# Reading a nanobody's interface with a nucleotidyltransferase domain

The target was a polymerase beta nucleotidyltransferase domain-containing protein from Chloroflexota, or possibly one domain of it.

Target sequence: MALDITPEQMAVYQATARRRRQQKAQALAARHQRAWQVAREGAQLLKERFGARRVVVFGSALFPEKFYVRSDVDLAVWGVPERLYYRAVSRLLSLDPGISVDLVEAELAPPELLATIEREGVVL

Starting nanobody: QVQLQESGGGLVQAGGSLRLSCAASGRTFSIISMGWFRQAPGTEREFVAAISWSSGSTYYADSVKGRFTISIDKAKNTVYLQMNSLKPEDTAVYYCAANVRDRGGAEQLYWGQGTQVTVSS

Backbone model:
Amino acid sequence: MALDITPEQMAVYQATARRRRQQKAQALAARHQRAWQVAREGAQLLKERFGARRVVVFGSALFPEKFYVRSDVDLAVWGVPERLYYRAVSRLLSLDPGISVDLVEAELAPPELLATIEREGVVL
Amino acid sequence: QVQLQESGGGLVQAGGSLRLSCAASGRTFSIISMGWFRQAPGTEREFVAAISWSSGSTYYADSVKGRFTISIDKAKNTVYLQMNSLKPEDTAVYYCAANVRDRGGAEQLYWGQGTQVTVSS
Repeated sequence: MALDITPEQMAVYQATARRRRQQKAQALAARHQRAWQVAREGAQLLKERFGARRVVVFGSALFPEKFYVRSDVDLAVWGVPERLYYRAVSRLLSLDPGISVDLVEAELAPPELLATIEREGVVL
Repeated sequence: QVQLQESGGGLVQAGGSLRLSCAASGRTFSIISMGWFRQAPGTEREFVAAISWSSGSTYYADSVKGRFTISIDKAKNTVYLQMNSLKPEDTAVYYCAANVRDRGGAEQLYWGQGTQVTVSS
């Protein structure tokens, strides 16, 4: 016999592979939902505790098909004083240890990036 | 990609001093600011100190003001934390952070792997 694998063994292997793919897709969708929760909670925290006048989420979190297991939440913020930037980062990272947050100070952003944020971002 | 390498941690008696260093290396980046965070077991990572690269303005957590001094050497892309009058409460893993502008103009925050500081009574 050239093969030791039965049709029944092959069926189990294929079912296992399909289950793994579905579990991965479900985990990515759950992570995307948590990322949006972090973005909303982060925006509230930035406004209430750090003086933010405006917060915009942008980047891969806006597009579920582009949101990978290692994708960060991108927030642009206006009005946070320089002295508070790292304190704000500390609090944002504590919201969910599995979700990294990139915090862009909009006052320092290049004009092309600002244009992208204004065009594509969602105000929170 | 930017890499941050901390050094200078260790064991010291209360009242003693340590100096931490963190060097940033990599391709095509400019530093906006650097800072230090710390985390003791069972606690949140907390802000310790930061310095603006362009202005040299410094910022400190209330718990370390007057005891810790942050400084930079721009030529070496290095930030330092001079820690004096150390207390057991300062025991933590200390992390370097750098807010960096890459060649595409985006801000990106990088972290070091951490260095242990232990202050015995």

The site centered on a target helix running through E82, Y85, Y86, V89 and L93, with E105 and L108 nearby. The nanobody surrounded target Y86 with S33, F37, F47, A50, N99 and L109, drawing on its framework and all three CDR loops. Residues are numbered sequentially along each chain. All structures and binding outcomes here were computed, not measured.

## Trial 1: A106M and Q108R

A106M and Q108R, compared with the starting design, were predicted to enhance affinity. In CDR3, alanine 106 had only grazed target L113, whereas methionine packed against F58, D74, V104 and L113, a mostly hydrophobic patch suited to a flexible, nonpolar chain. Glutamine 108 had lacked a steady partner, while arginine formed a salt bridge with target D102. Both changes were kept, though neither could be credited alone.

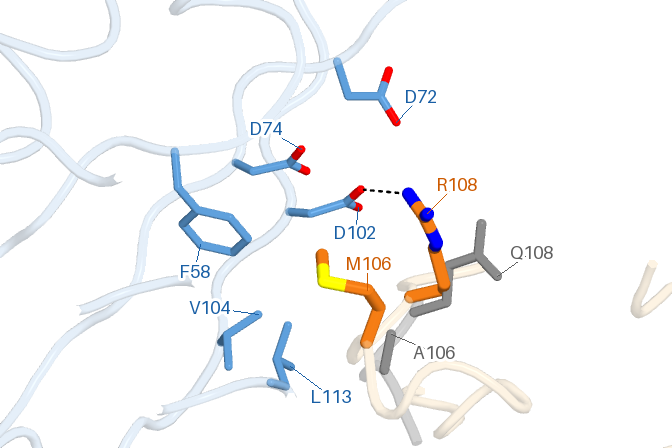
A106M and Q108R near target F58, D74, D102, V104 and L113, with old side chains gray, new ones orange and target residues blue. These views use one predicted model apiece and draw its polar contacts as dashes; only those that persist from model to model count as bonds in the text.

## Trial 2: S33R and N99Y

Consider S33R with N99Y: the pair made little difference to predicted binding. Arginine 33, in CDR1, gave up serine's side-chain hydrogen bond to target Y86 but formed salt bridges with E82 and E105. Tyrosine 99, in CDR3, traded hydrogen bonds with target Y85 and Y86 for one to the backbone of E105. Gains and losses may have canceled, and the pair was not kept.

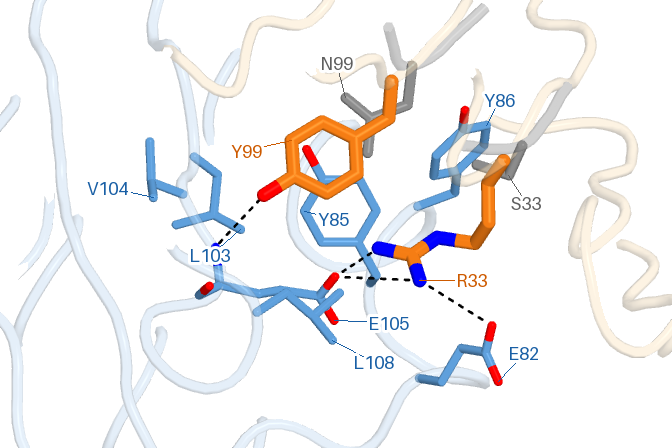
S33R and N99Y beside target E82, Y85, Y86 and E105.

## Trial 3: S33V

S33V seemed to diminish modeled affinity sharply and was discarded. Serine had packed and hydrogen-bonded against target Y86. Valine is branched and has no hydroxyl, so it may have fitted poorly, but the variant could not be placed reliably enough to tell.

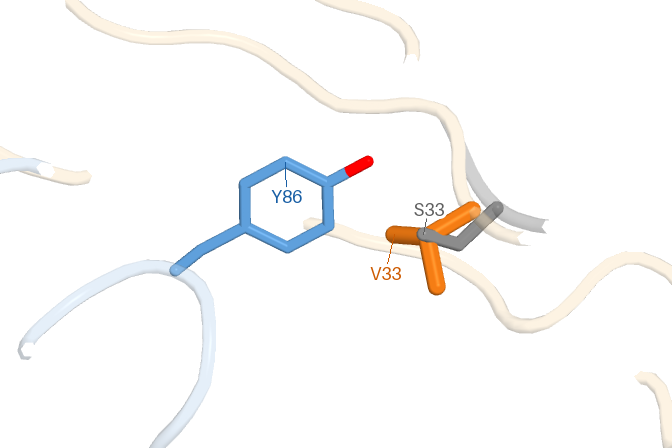
S33V beside target Y86, laid onto the earlier design's pose.

## Trial 4: M34V, A50I and L109Y

Once M34V, A50I and L109Y were in the sequence, predicted affinity was far lower. Binder M34 had only brushed target Y86, while A50 had packed against it and L109 against both Y86 and V89. Enlarging two neighbors of that ring may have crowded it, but no dependable complex emerged to show this. All three changes were dropped.

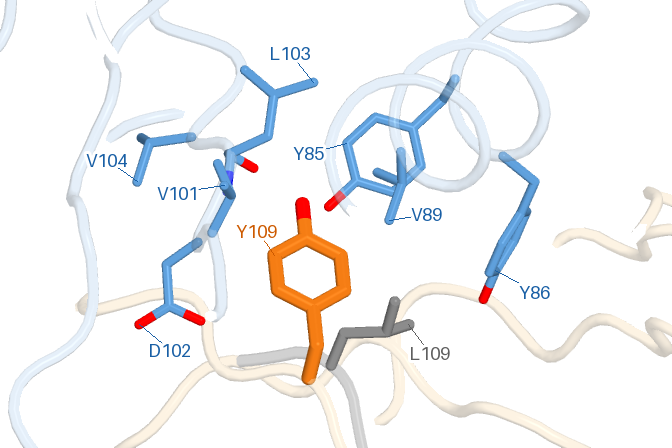
L109Y laid onto the earlier pose, near target Y85, Y86 and V89.

## Trial 5: S33K, N99I and L109E

S33K, N99I and L109E, compared with the best design so far, were predicted to reduce affinity greatly and were rejected. All three original residues had touched target Y86, and the variant's placement was uncertain. Putting a charge where leucine had met target Y86 and V89 was one plausible cost; losing the small polar groups at 33 and 99 was another.

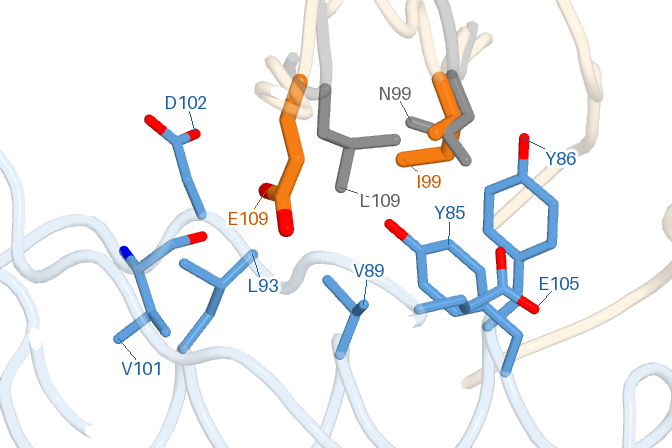
N99I and L109E laid onto the earlier pose, near target Y85, Y86 and V89.

## Trial 6: N99M

Take N99M on its own: it badly hurt predicted binding and was not kept. Asparagine had hydrogen-bonded to target Y85, a role methionine fills poorly. That explanation remained an inference, since the variant had no trustworthy bound structure.

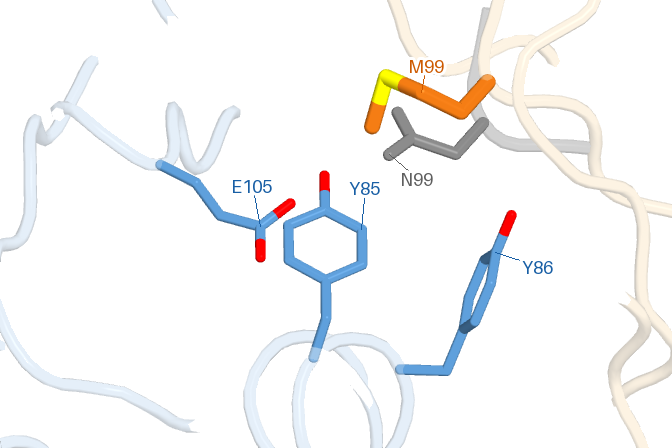
N99M among target Y85, Y86 and E105.

## Trial 7: Y59F

Y59F seemed to leave predicted affinity intact. This CDR2 ring still lay against target E82 and R83 after losing its hydrogen bond to E82, suggesting that the hydroxyl added little here. Tyrosine stayed.

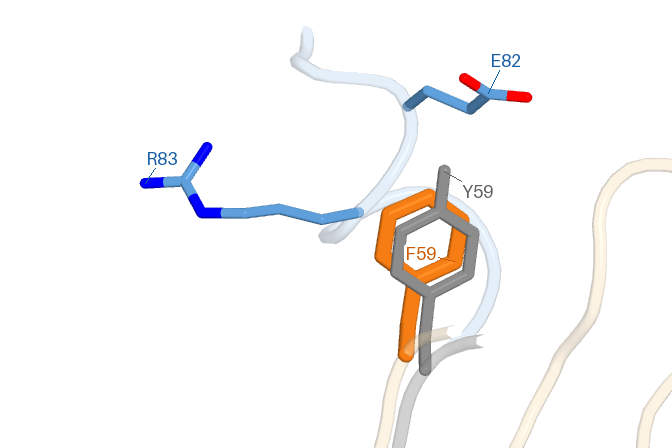
Y59F beside target E82 and R83.

## Trial 8: E107Q

With E107Q in the sequence, predicted affinity was higher. The binder's glutamate had sat close to target E105, pairing two negative charges. Glutamine kept the packing against target V104 and the bond to the E105 backbone, and added hydrogen bonds to Y85 and the E105 side chain. A neutral amide of similar shape probably relieved repulsion while supplying a donor. The change was carried forward.

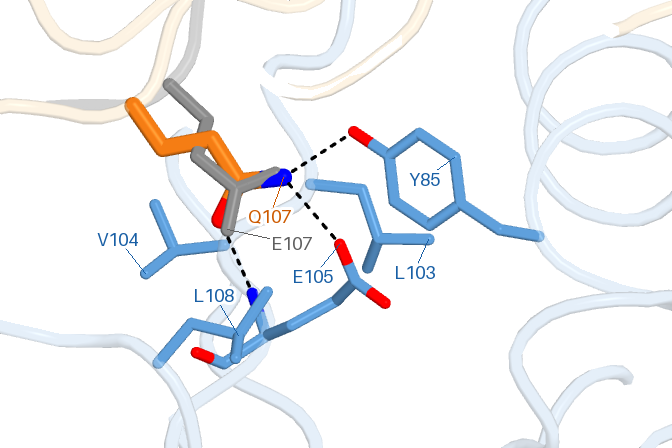
E107Q near target Y85, V104 and E105.

## Trial 9: S33P and N99L

Against the best design so far, S33P and N99L were predicted to reduce affinity steeply and were dropped. Both original residues had used their backbones to hydrogen-bond with target Y86. Proline lacks a backbone NH and leucine lacks asparagine's polar tip, so either could have mattered; there was no reliable pose to inspect.

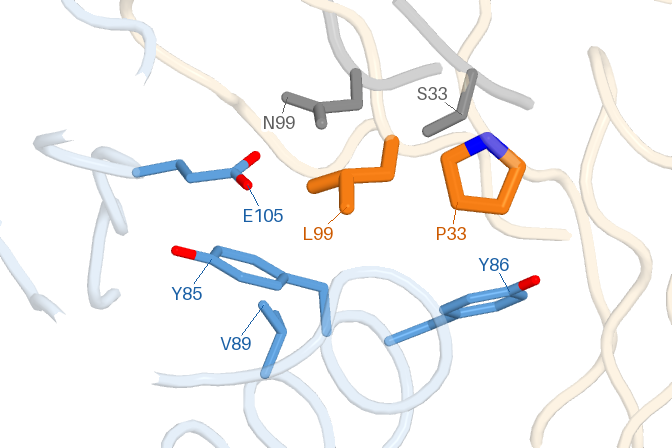
S33P and N99L near target Y85, Y86, V89 and E105.

## Trial 10: N99H

Now consider N99H, which helped predicted binding and was kept. By this stage, asparagine packed against target Y85 and Y86 but no longer hydrogen-bonded to Y85. Histidine restored that bond and packed against Y85 and E105, perhaps because its ring offered both polarity and a flat surface. Elsewhere, binder I32 gained contact with target L108, while binder Q107 lost its bonds to the Y85 and E105 side chains.

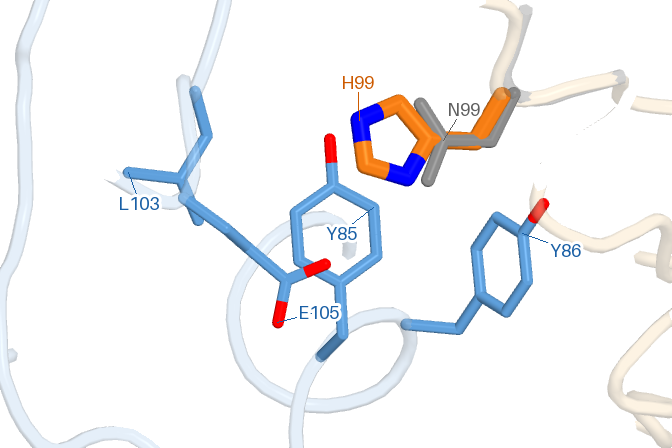
N99H among target Y85, Y86 and E105.

## Trial 11: S33Q, G105M and M106F

S33Q, G105M and M106F appeared to diminish computed affinity greatly and were discarded. Glutamine 33 reached the backbone of target E82 but lost serine's side-chain bond to Y86. Methionine 105 gained packing against target P110, while phenylalanine 106 retained L113 and lost F58 and V104. The losses probably outweighed the gains, though no single change was isolated.

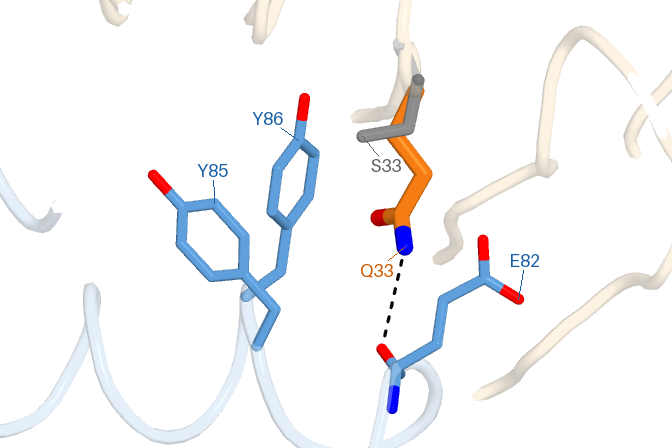
S33Q beside target E82, Y85 and Y86.

## Trial 12: S52M, S57G and Y59F

Once S52M, S57G and Y59F were introduced, expected affinity was lower, and the set was dropped. Binder positions 52 and 59 both lost hydrogen bonds to target E82. Methionine packed against E82 instead, phenylalanine touched only R83, and glycine lost serine's faint E82 contact. Since Y59F alone had been neutral earlier, the cost may have come from removing both bonds together or from the other two changes.

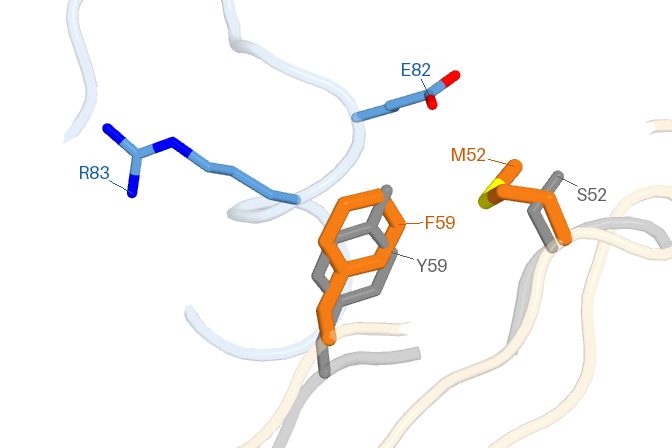
S52M and Y59F beside target E82 and R83.

## Trial 13: S55N

S55N, compared with the best design so far, was predicted to preserve affinity. Both side chains merely skimmed target E82, so this CDR2 position apparently had little at stake. Serine remained.

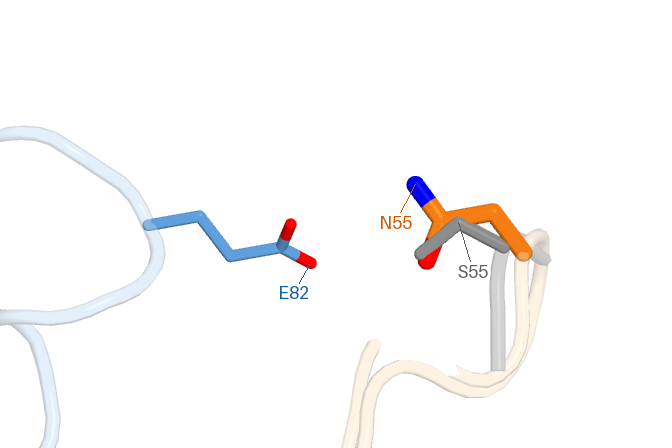
S55N near target E82.

## Trial 14: S52N

As for S52N, it left predicted binding about the same. Asparagine preserved serine's hydrogen bond to target E82 and added packing there, without evident benefit. It was not adopted.

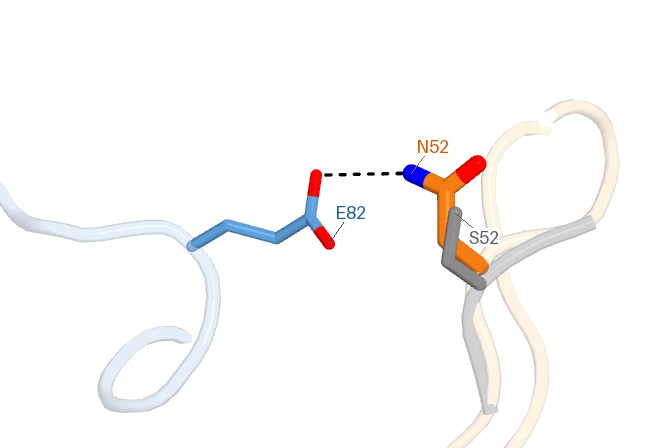
S52N beside target E82.

## Trial 15: G105P

G105P seemed to diminish modeled affinity and was rejected. Glycine had lightly touched target P110 and L113, whereas proline rested against E112. Although binder H99 and Q107 gained hydrogen bonds, M106 lost its packing against target F58 and V104. Proline's restricted backbone may have reshaped CDR3 at its neighbor's expense.

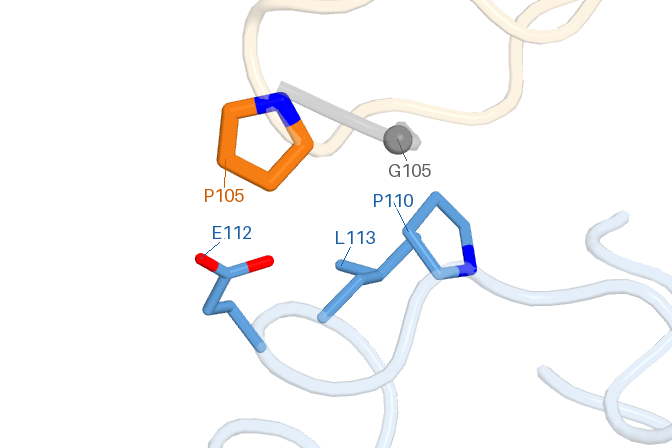
G105P near target P110, E112 and L113.

## Trial 16: S33F

With S33F in place, predicted affinity was much lower, so serine stayed. The change removed the hydroxyl that bonded to target Y86, and no convincing pose resulted. A rigid, nonpolar ring presumably could not compensate as arginine's salt bridges may have done in trial 2.

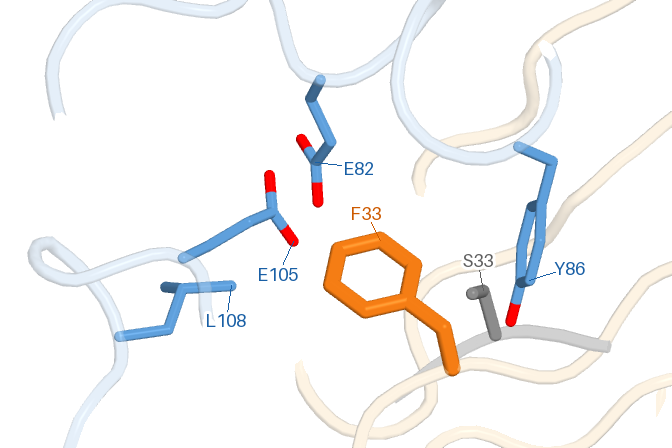
S33F near target E82, Y86, E105 and L108.

## Trial 17: Q107W

Q107W, relative to the best design so far, was predicted to reduce affinity severely and was discarded. Glutamine had packed against target V104 and E105 and bonded to the E105 backbone. Tryptophan lay instead against target L108, A109, P110 and L113. Binder I32, E44 and M106 also lost interactions with target L108, S94 and F58, respectively, suggesting that the bulky ring disturbed the wider fit.

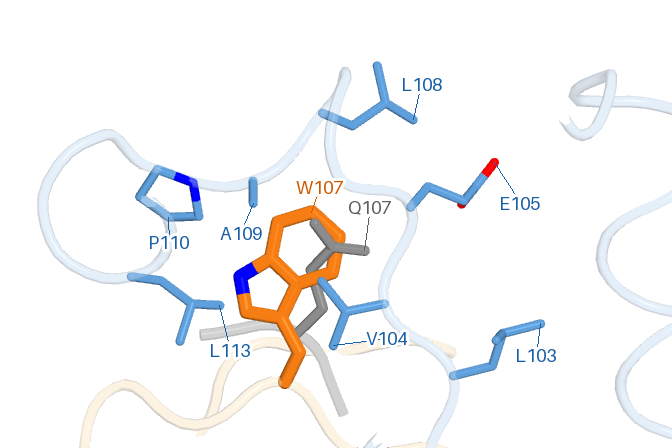
Q107W among target V104, E105, L108, A109, P110 and L113.

## Trial 18: S52I, G104T and L109M

Consider S52I, G104T and L109M: together they helped predicted binding and were kept. Isoleucine 52 exchanged a hydrogen bond to target E82 for packing, and position 104 still only grazed P110. Methionine 109 added target Y85 to leucine's contacts with Y86 and V89. Binder M34 gained a backbone bond to Y86 as H99 lost one, and binder E44 lost its bond to target S94. Fuller packing at 109 was a plausible contributor, but it was never tested alone.

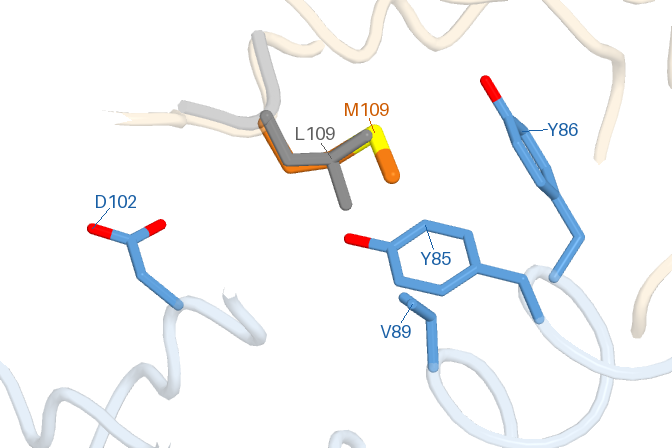
L109M near target Y85, Y86, V89 and D102.

## What the predictions favored

The best design overall came from trial 18 and carried S52I, N99H, G104T, A106M, E107Q, Q108R and L109M. It was predicted to bind far better than the start, with a confidently modeled interface.

Final sequence: QVQLQESGGGLVQAGGSLRLSCAASGRTFSIISMGWFRQAPGTEREFVAAIIWSSGSTYYADSVKGRFTISIDKAKNTVYLQMNSLKPEDTAVYYCAAHVRDRTGMQRMYWGQGTQVTVSS

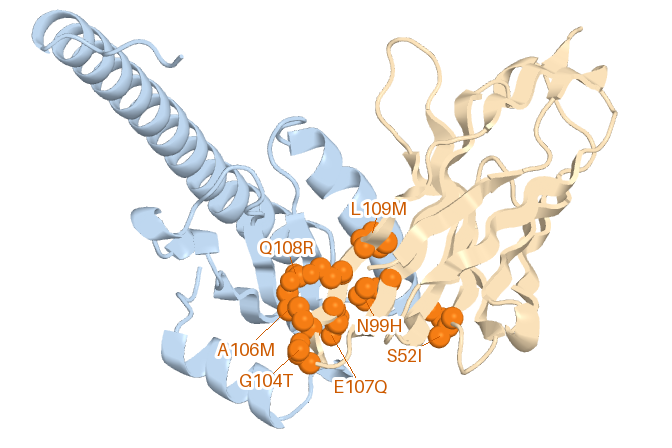
The whole final complex, with the target pale blue, the binder pale orange and side chains that differ from the start as orange spheres.

The predictions favored a close enclosure of target Y86 by binder S33, F37, F47, A50 and a nonpolar chain such as methionine at 109. Nothing tried at 33 improved on serine, and only arginine, paired with N99Y, broke even. Position 99, beside target Y85, did best with histidine, while every variant with an aliphatic residue there fared poorly.

Further along CDR3, the favored combination was a flexible methionine at 106 against target F58, V104 and L113, a neutral amide at 107 beside E105, and a positive charge at 108 facing D74 and D102. CDR2 was more tolerant, although every accepted or neutral variant retained a hydrogen bond to target E82.

The models argued against a negative charge or a bulky ring at binder position 107, nonpolar replacements at 33, and changes such as proline at 105 that drew position 106 away from its hydrophobic patch.